# Reading a minibinder interface on a ChsH2 OB-fold protein

The target is a ChsH2 C-terminal OB-fold domain-containing protein from Actinomycetota, or possibly one domain of it: MADLAAMTDPMLGKNSAGQAVLLGGFSPQSQRSHFPRGVVCPYTAAEDVVDHELPQTGVLWACTVINSAPPGYFGKVPFGFGVVQLDDGLRIVTRIAADLPGELQIGQAMQLVVEDLPLGTSEEDGTMQIWAFTPTLDQAAT

The starting design is an 81-residue minibinder: SEERLKQVMKRAMAEALKRMGASDEEAERSAERFMDWLFSQPEWKISDDDDMEELSASRQGQFEALIKNFPGLFDPFIPFR

Predicted complex (target, then binder):
């Protein structure tokens, strides 16, 4: 691997089952993962990072609802924004994709998804793929 | 608490912007503007788990990733556009 800057671009990949996963790092010295993968562990500054596929699931740790599209955002509103705590404890700041973001609950089961984000108001403007976390539907509040 | 989360995220975003080339003053102003907007949104819900150190330690890289991969949300607030 040649340069630090070149290693931060691939943040999204696929596991052996073909499912989307976030690509982070793991440091044996700290026993913690991080995202995105860096050359050094953000907790210890040690250069002991190895490649690490992050858990695809977690729980909602914090959120708010964005009801009005910010300037330049052409995707669906409303959407959630907040923090998901992955199964290994790592917290990820992320968009939350949900049909009813106002009904999101802390501790709700969440899973990684990839969605197409429109880049403008017409189909000519195209889309880009962007990841988010979305409620796991089998975990409705009860 | 909401205020603690806001400050942790603001610090992380400012550090991300500095790593991307912003001056200290530009980074602090841009992070403050974004977080003021974000935390003005209604009905924040936040876990009672108050371990903000874990959130703080990794957030700089995450904000760099978000700014690069979610331009429609961040572009109006950052100094590079």

The site spans several target strands and their neighboring loops. A binder loop runs alongside target W61 to T64, pairing backbone to backbone. Binder helix 3 crosses target R91 to V93 and reaches R32, F35 and Y43. Binder helices 2 and 4 meet target P70 and F81, while the loop before helix 4 rests against target R95 and I130.

All structures here, and all verdicts on binding, come from computation rather than measurement. Each design applies one or more swaps to the working design, the best binder up to that point, and is compared with it.

## The central strands and helix 3

The first design, S47G/R59W, is predicted to be helpful. In helix 3, W59 keeps the arginine's hydrogen bond to the backbone of target R91 and adds packing against target V83 and V93. In the loop, G47 gives up packing on target W61 but retains the backbone pairing. Nearby contacts shift too: binder S58 now hydrogen-bonds to target Y43, and binder D51 lets go of target R91. An indole plausibly suits the two valines better than a charged group does, though neither swap is tested alone. Both enter the working design.

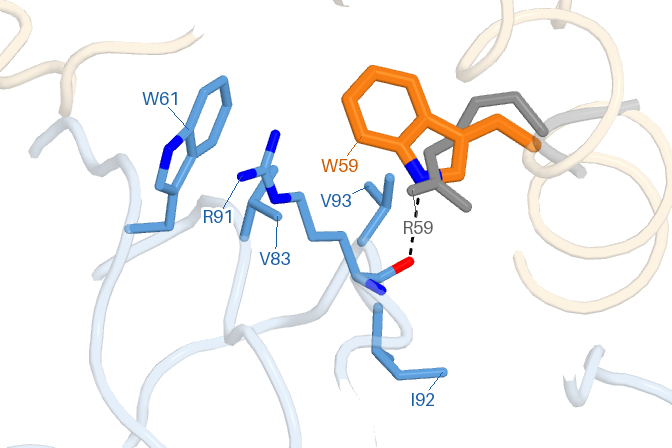
R59W, with the old side chain in gray, the new one in orange, and target W61, V83, R91, I92 and V93 in blue. The close-ups each come from a single predicted structure, whose polar contacts are dashed; the text counts only contacts that most of the models share.

E54Q/L55M, in helix 3, leaves computed binding about level. Q54 trades a salt bridge with target R32 for packing against R32 and Y43, while M55 keeps the leucine's contact with target R91 and also reaches W61. The exchange brings no clear benefit, so neither swap is kept.

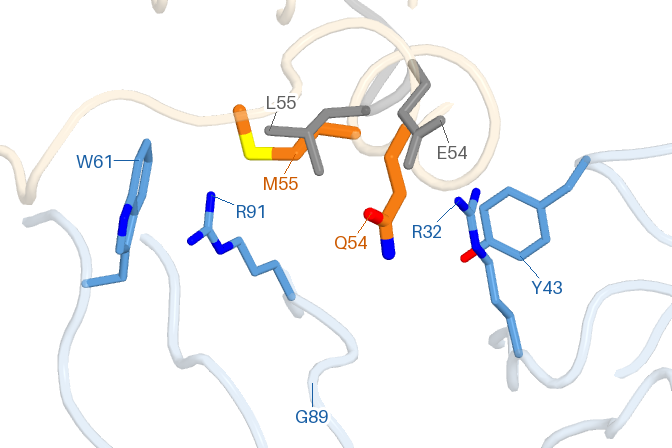
E54Q/L55M beside target R32, Y43, W61 and R91.

## Around helix 4 and the edges of the site

F70Y/P76G ranks about the same and is set aside. In the loop before helix 4, Y70 adds hydrogen bonds to target R95 and the W131 backbone but loses contact with target Y73. In the helix, G76 largely gives up the proline's packing on target P71. Gains and losses may cancel, or the new bonds may only repay the cost of taking a hydroxyl out of water.

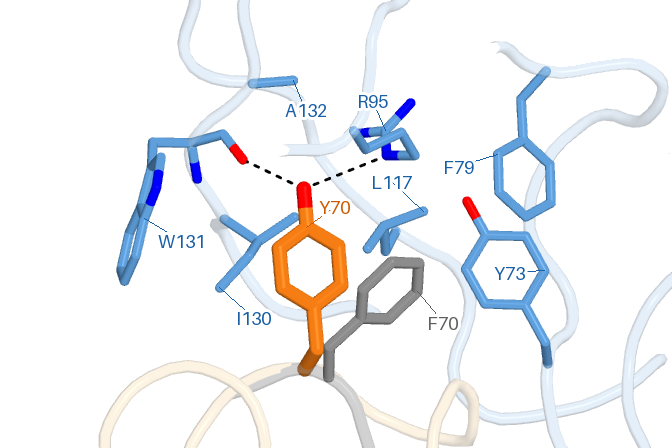
F70Y among target Y73, R95, L117, I130 and W131.

G47Y/P71Q is predicted to be harmless, without improving on the working design. Y47 preserves the loop's backbone pairing and lays its ring against target W61 and I106, while binder I46 loses its packing on W61. In helix 4, binder P71 only grazes target M128, and its replacement finds no lasting partner.

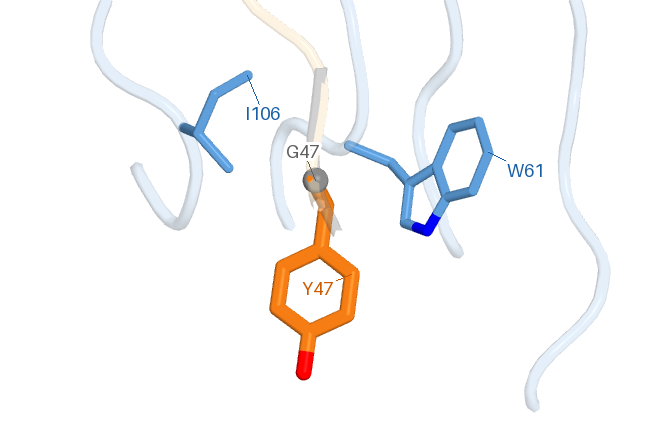
G47Y next to target W61 and I106.

With L73F, computed binding holds steady. This helix 4 leucine already touches target F81, and phenylalanine extends the contact to target P70 and F79. The nonpolar patch seems to accept either side chain, and leucine stays.

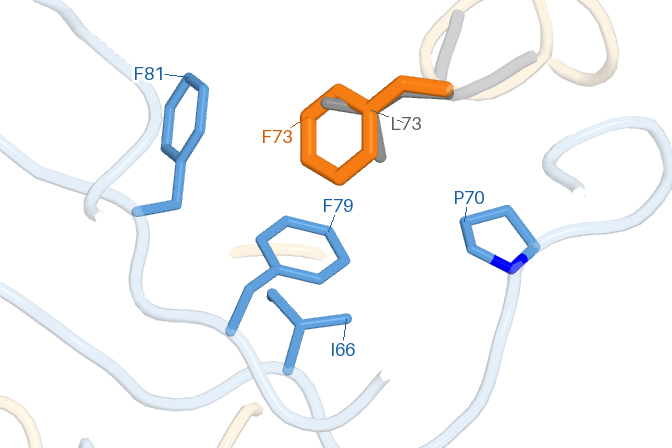
L73F with target I66, P70, F79 and F81.

E54Q alone is neutral in silico and is not adopted. A hydrogen bond to target R32 replaces the salt bridge, suggesting that this helix 3 position does not need its negative charge.

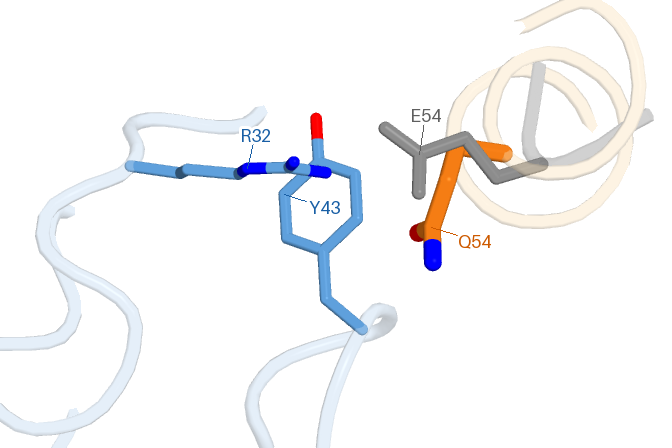
E54Q near target R32 and Y43.

## The loop beside target C63

L38A/K45E gives a predicted loss and is dropped. In helix 2, A38 no longer reaches target F81 as leucine does. In the loop, E45 keeps the backbone pairing with target C63 and contact with I106, but loses the lysine's packing on C63 and its hydrogen bonds to the target backbone at G102 and L104. The cost could come from the missing nonpolar contact, from a carboxylate facing backbone carbonyls, or from both.

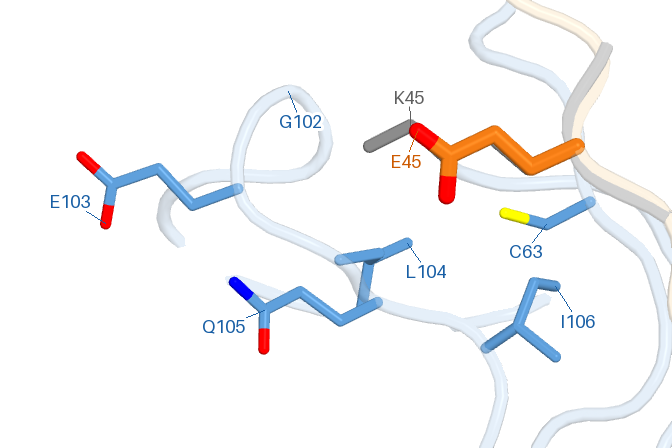
K45E with target C63, G102, E103, L104 and I106.

K45L ranks alongside the working design, which stays as it is. Leucine also loses the bonds to target G102 and L104, yet retains the backbone pairing and the packing on C63 and I106. Those two bonds therefore look dispensable, and their absence alone is unlikely to explain the previous result.

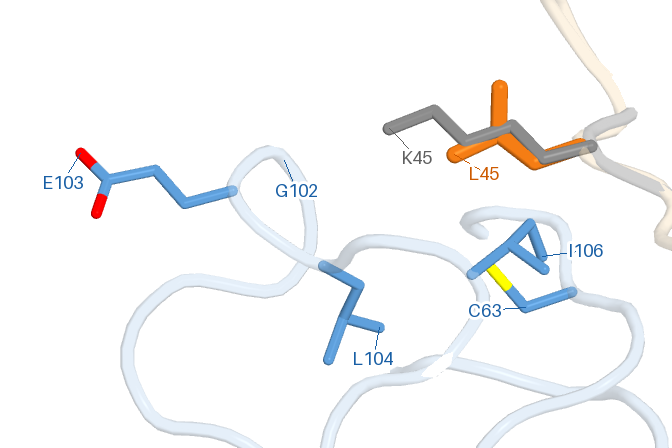
K45L beside target C63, G102, L104 and I106.

## Along helix 3 and into the following loop

A65I makes no appreciable difference to computed binding. Isoleucine keeps the alanine's contacts with target M11 and P36 and reaches W131, but binder N69 loses its own contact with that tryptophan. One contact seems to substitute for another, and alanine remains.

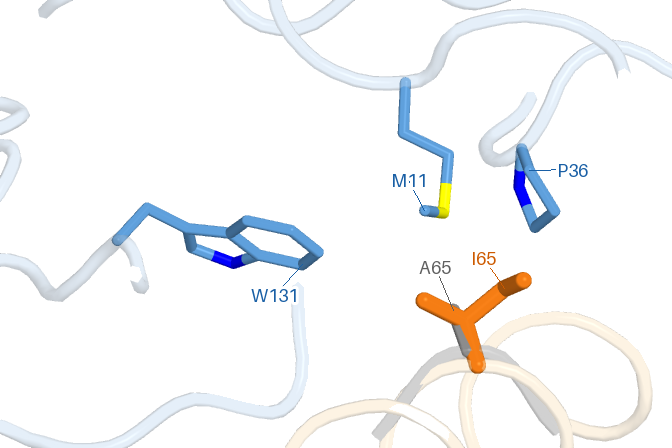
A65I with target M11, P36 and W131.

F63W performs on a par in silico and is not kept. Tryptophan still rests on target V93 and now reaches F81, which binder L73 ceases to touch. Binder P71 also picks up packing around target L117 and M128, without a net benefit.

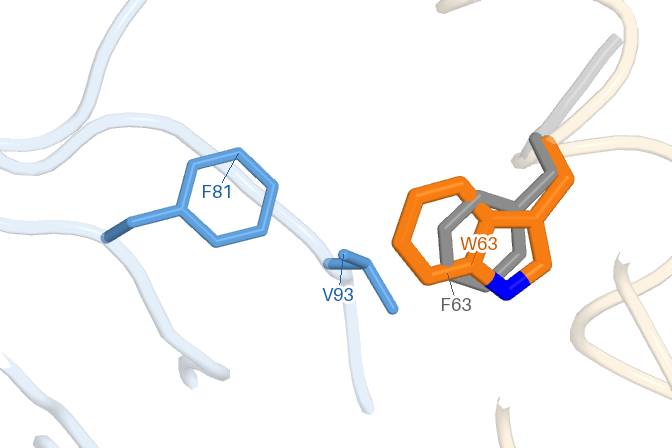
F63W next to target F81 and V93.

For D49E/L55I, the prediction is essentially no change, and the working design stands. Neither acid at loop position 49 holds a steady target contact. I55 stays against target R91 and adds W61, while binder S58 shifts from target Y43 to H34, so the effect looks like a rearrangement.

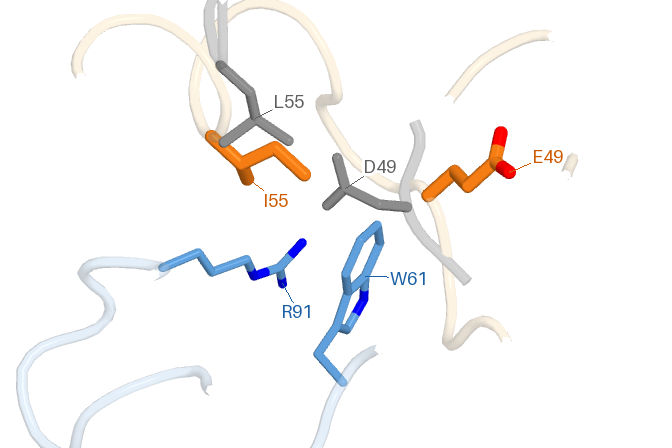
D49E/L55I with target W61 and R91.

With F70L, computed binding goes up. Phenylalanine at this loop position touches target Y73, R95, L117 and I130, whereas leucine keeps only R95 and I130. The contacts do not explain the gain. One possibility is that a compact, branched side chain settles here with less strain than a rigid ring. L70 joins G47 and W59 in the working design.

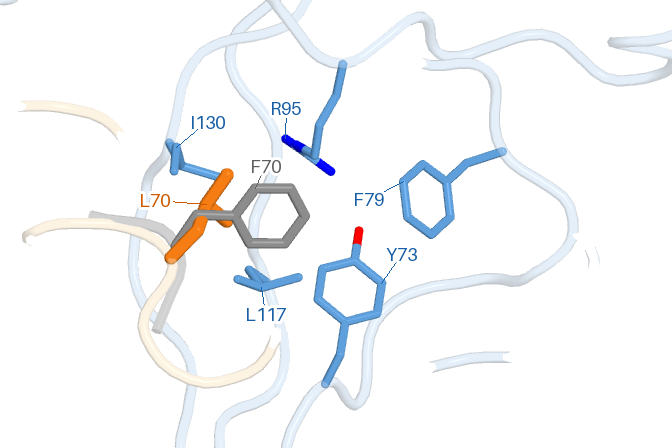
F70L among target Y73, F79, R95, L117 and I130.

L66Y/L73T underperforms in silico and is discarded. In helix 3, Y66 keeps the leucine's contact with target V93, bonds to its backbone, and reaches M11, F35 and W131. In helix 4, T73 loses the packing on target P70 and F81. Binder L70 also leaves target R95, and binder P76 leaves target P71. A small polar residue may cover the nonpolar patch poorly, or the bulky tyrosine may displace its neighbors.

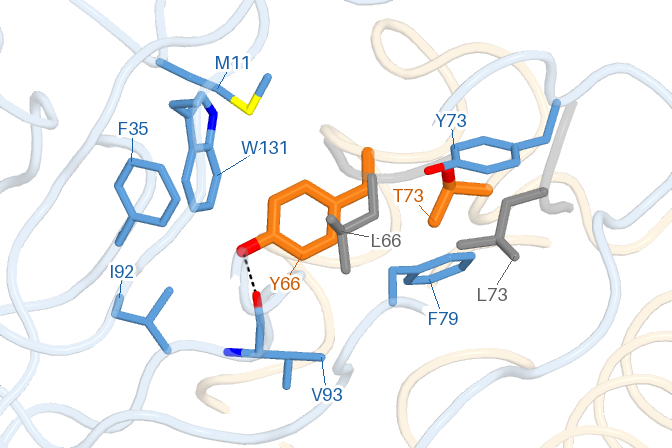
L66Y/L73T with target M11, F35, Y73, V93 and W131.

Q62S is predicted to be harmful, so glutamine stays. From helix 3, Q62 lies against target F35 and I92 and hydrogen-bonds to the backbone of R91 and V93. Serine replaces all of this with a bond to the F35 backbone, and binder S58 and L70 lose contacts as well. Glutamine probably matters because it is long enough to bring an amide, both donor and acceptor, to the target strand.

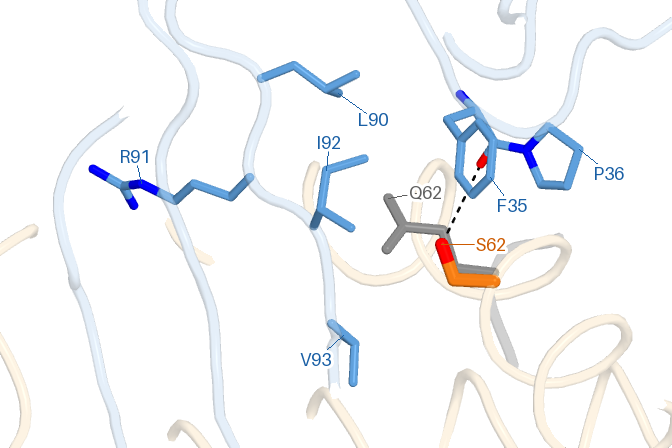
Q62S beside target F35, R91, I92 and V93.

## The binder's loops and their surroundings

G47D/L70M ranks lower and is not carried forward. D47 keeps the backbone pairing and adds packing on target W61 and I106, but binder D48 loses its backbone bond to W61. M70 retains the leucine's contacts and regains target Y73. A charge beside nonpolar residues could be costly, as could ordering a flexible methionine, and this design cannot separate the two.

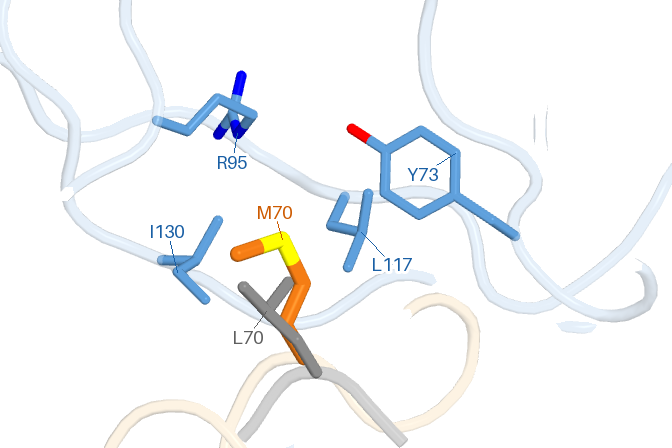
L70M with target Y73, R95, L117 and I130.

D48Y is predicted to be harmless but offers no gain, and aspartate is retained. This loop residue bonds to target W61 through its own backbone, which probably explains why such a different side chain is tolerated. Binder D49 gains packing on W61 and a salt bridge with target R91, to no evident effect.

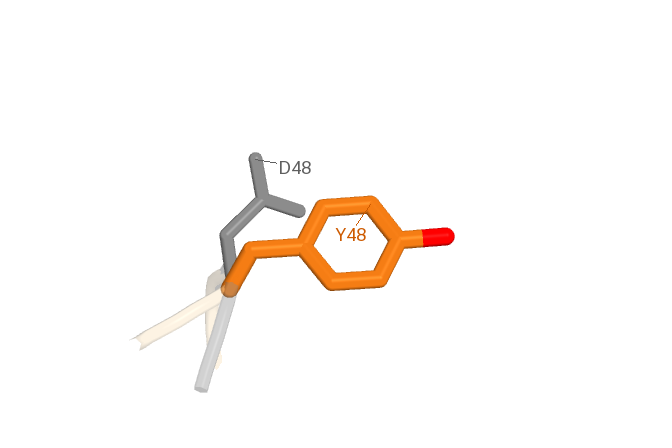
D48Y, with no target residue near enough to be drawn.

K45Q/D48I leaves the ranking much as it is, and neither swap is taken up. Q45 preserves the lysine's contacts except the bond to target G102. I48 loses the backbone bond and only brushes target W61, so even that bond appears optional.

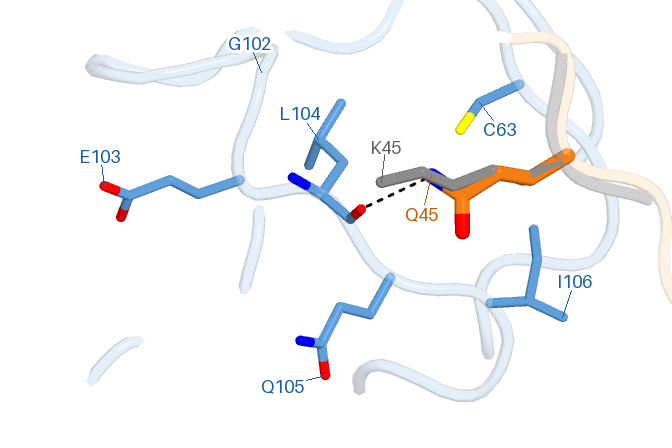
K45Q near target C63, G102, L104 and I106.

With Q41Y/G61L, computed binding goes down, and the working design is unchanged. In the loop, Y41 leaves target T64 for V65, I66 and N67 and bonds to the S68 backbone, while binder P42 loses its backbone bond to T64. In helix 3, G61 only skims target F35 and P36, whereas leucine lies against target H34 and P42. Either larger side chain might push the binder out of its preferred position.

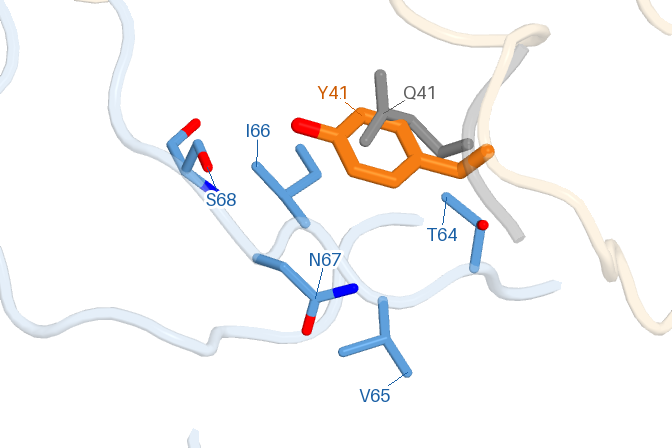
Q41Y alongside target T64, V65, I66, N67 and S68.

## The interface as a whole

The best design overall carries S47G/R59W/F70L and ranks far higher than the start, with a confidently predicted interface: SEERLKQVMKRAMAEALKRMGASDEEAERSAERFMDWLFSQPEWKIGDDDDMEELSASWQGQFEALIKNLPGLFDPFIPFR

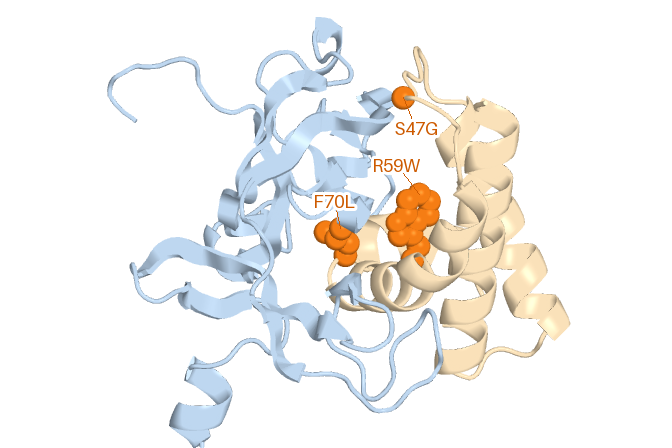
The final complex, with the target in pale blue, the binder in pale orange, and the S47G/R59W/F70L side chains as orange spheres.

The predictions favor a binder that hydrogen-bonds to this target's backbone and covers the nonpolar surface beside it. Binder positions 45 and 47 pair with target C63 and W61, and position 62 prefers glutamine's long amide to serine for reaching target R91 and V93. Tryptophan at 59, over target V83 and V93, is favored together with glycine at 47. At 70, leucine is preferred to phenylalanine. Nonpolar side chains at 38 and 73, against target F81, look worth keeping, although the evidence against shrinking them comes from paired swaps.

Binder positions 48, 54, 55, 63 and 65 tolerate the alternatives tried, and 45 accepts leucine or glutamine. The predictions argue against shortening Q62 and, less certainly, against acids at 45 or 47 and extra bulk at 41, 61 or 66. Added contact alone is a poor guide here, since several swaps touch more of the target with no predicted gain.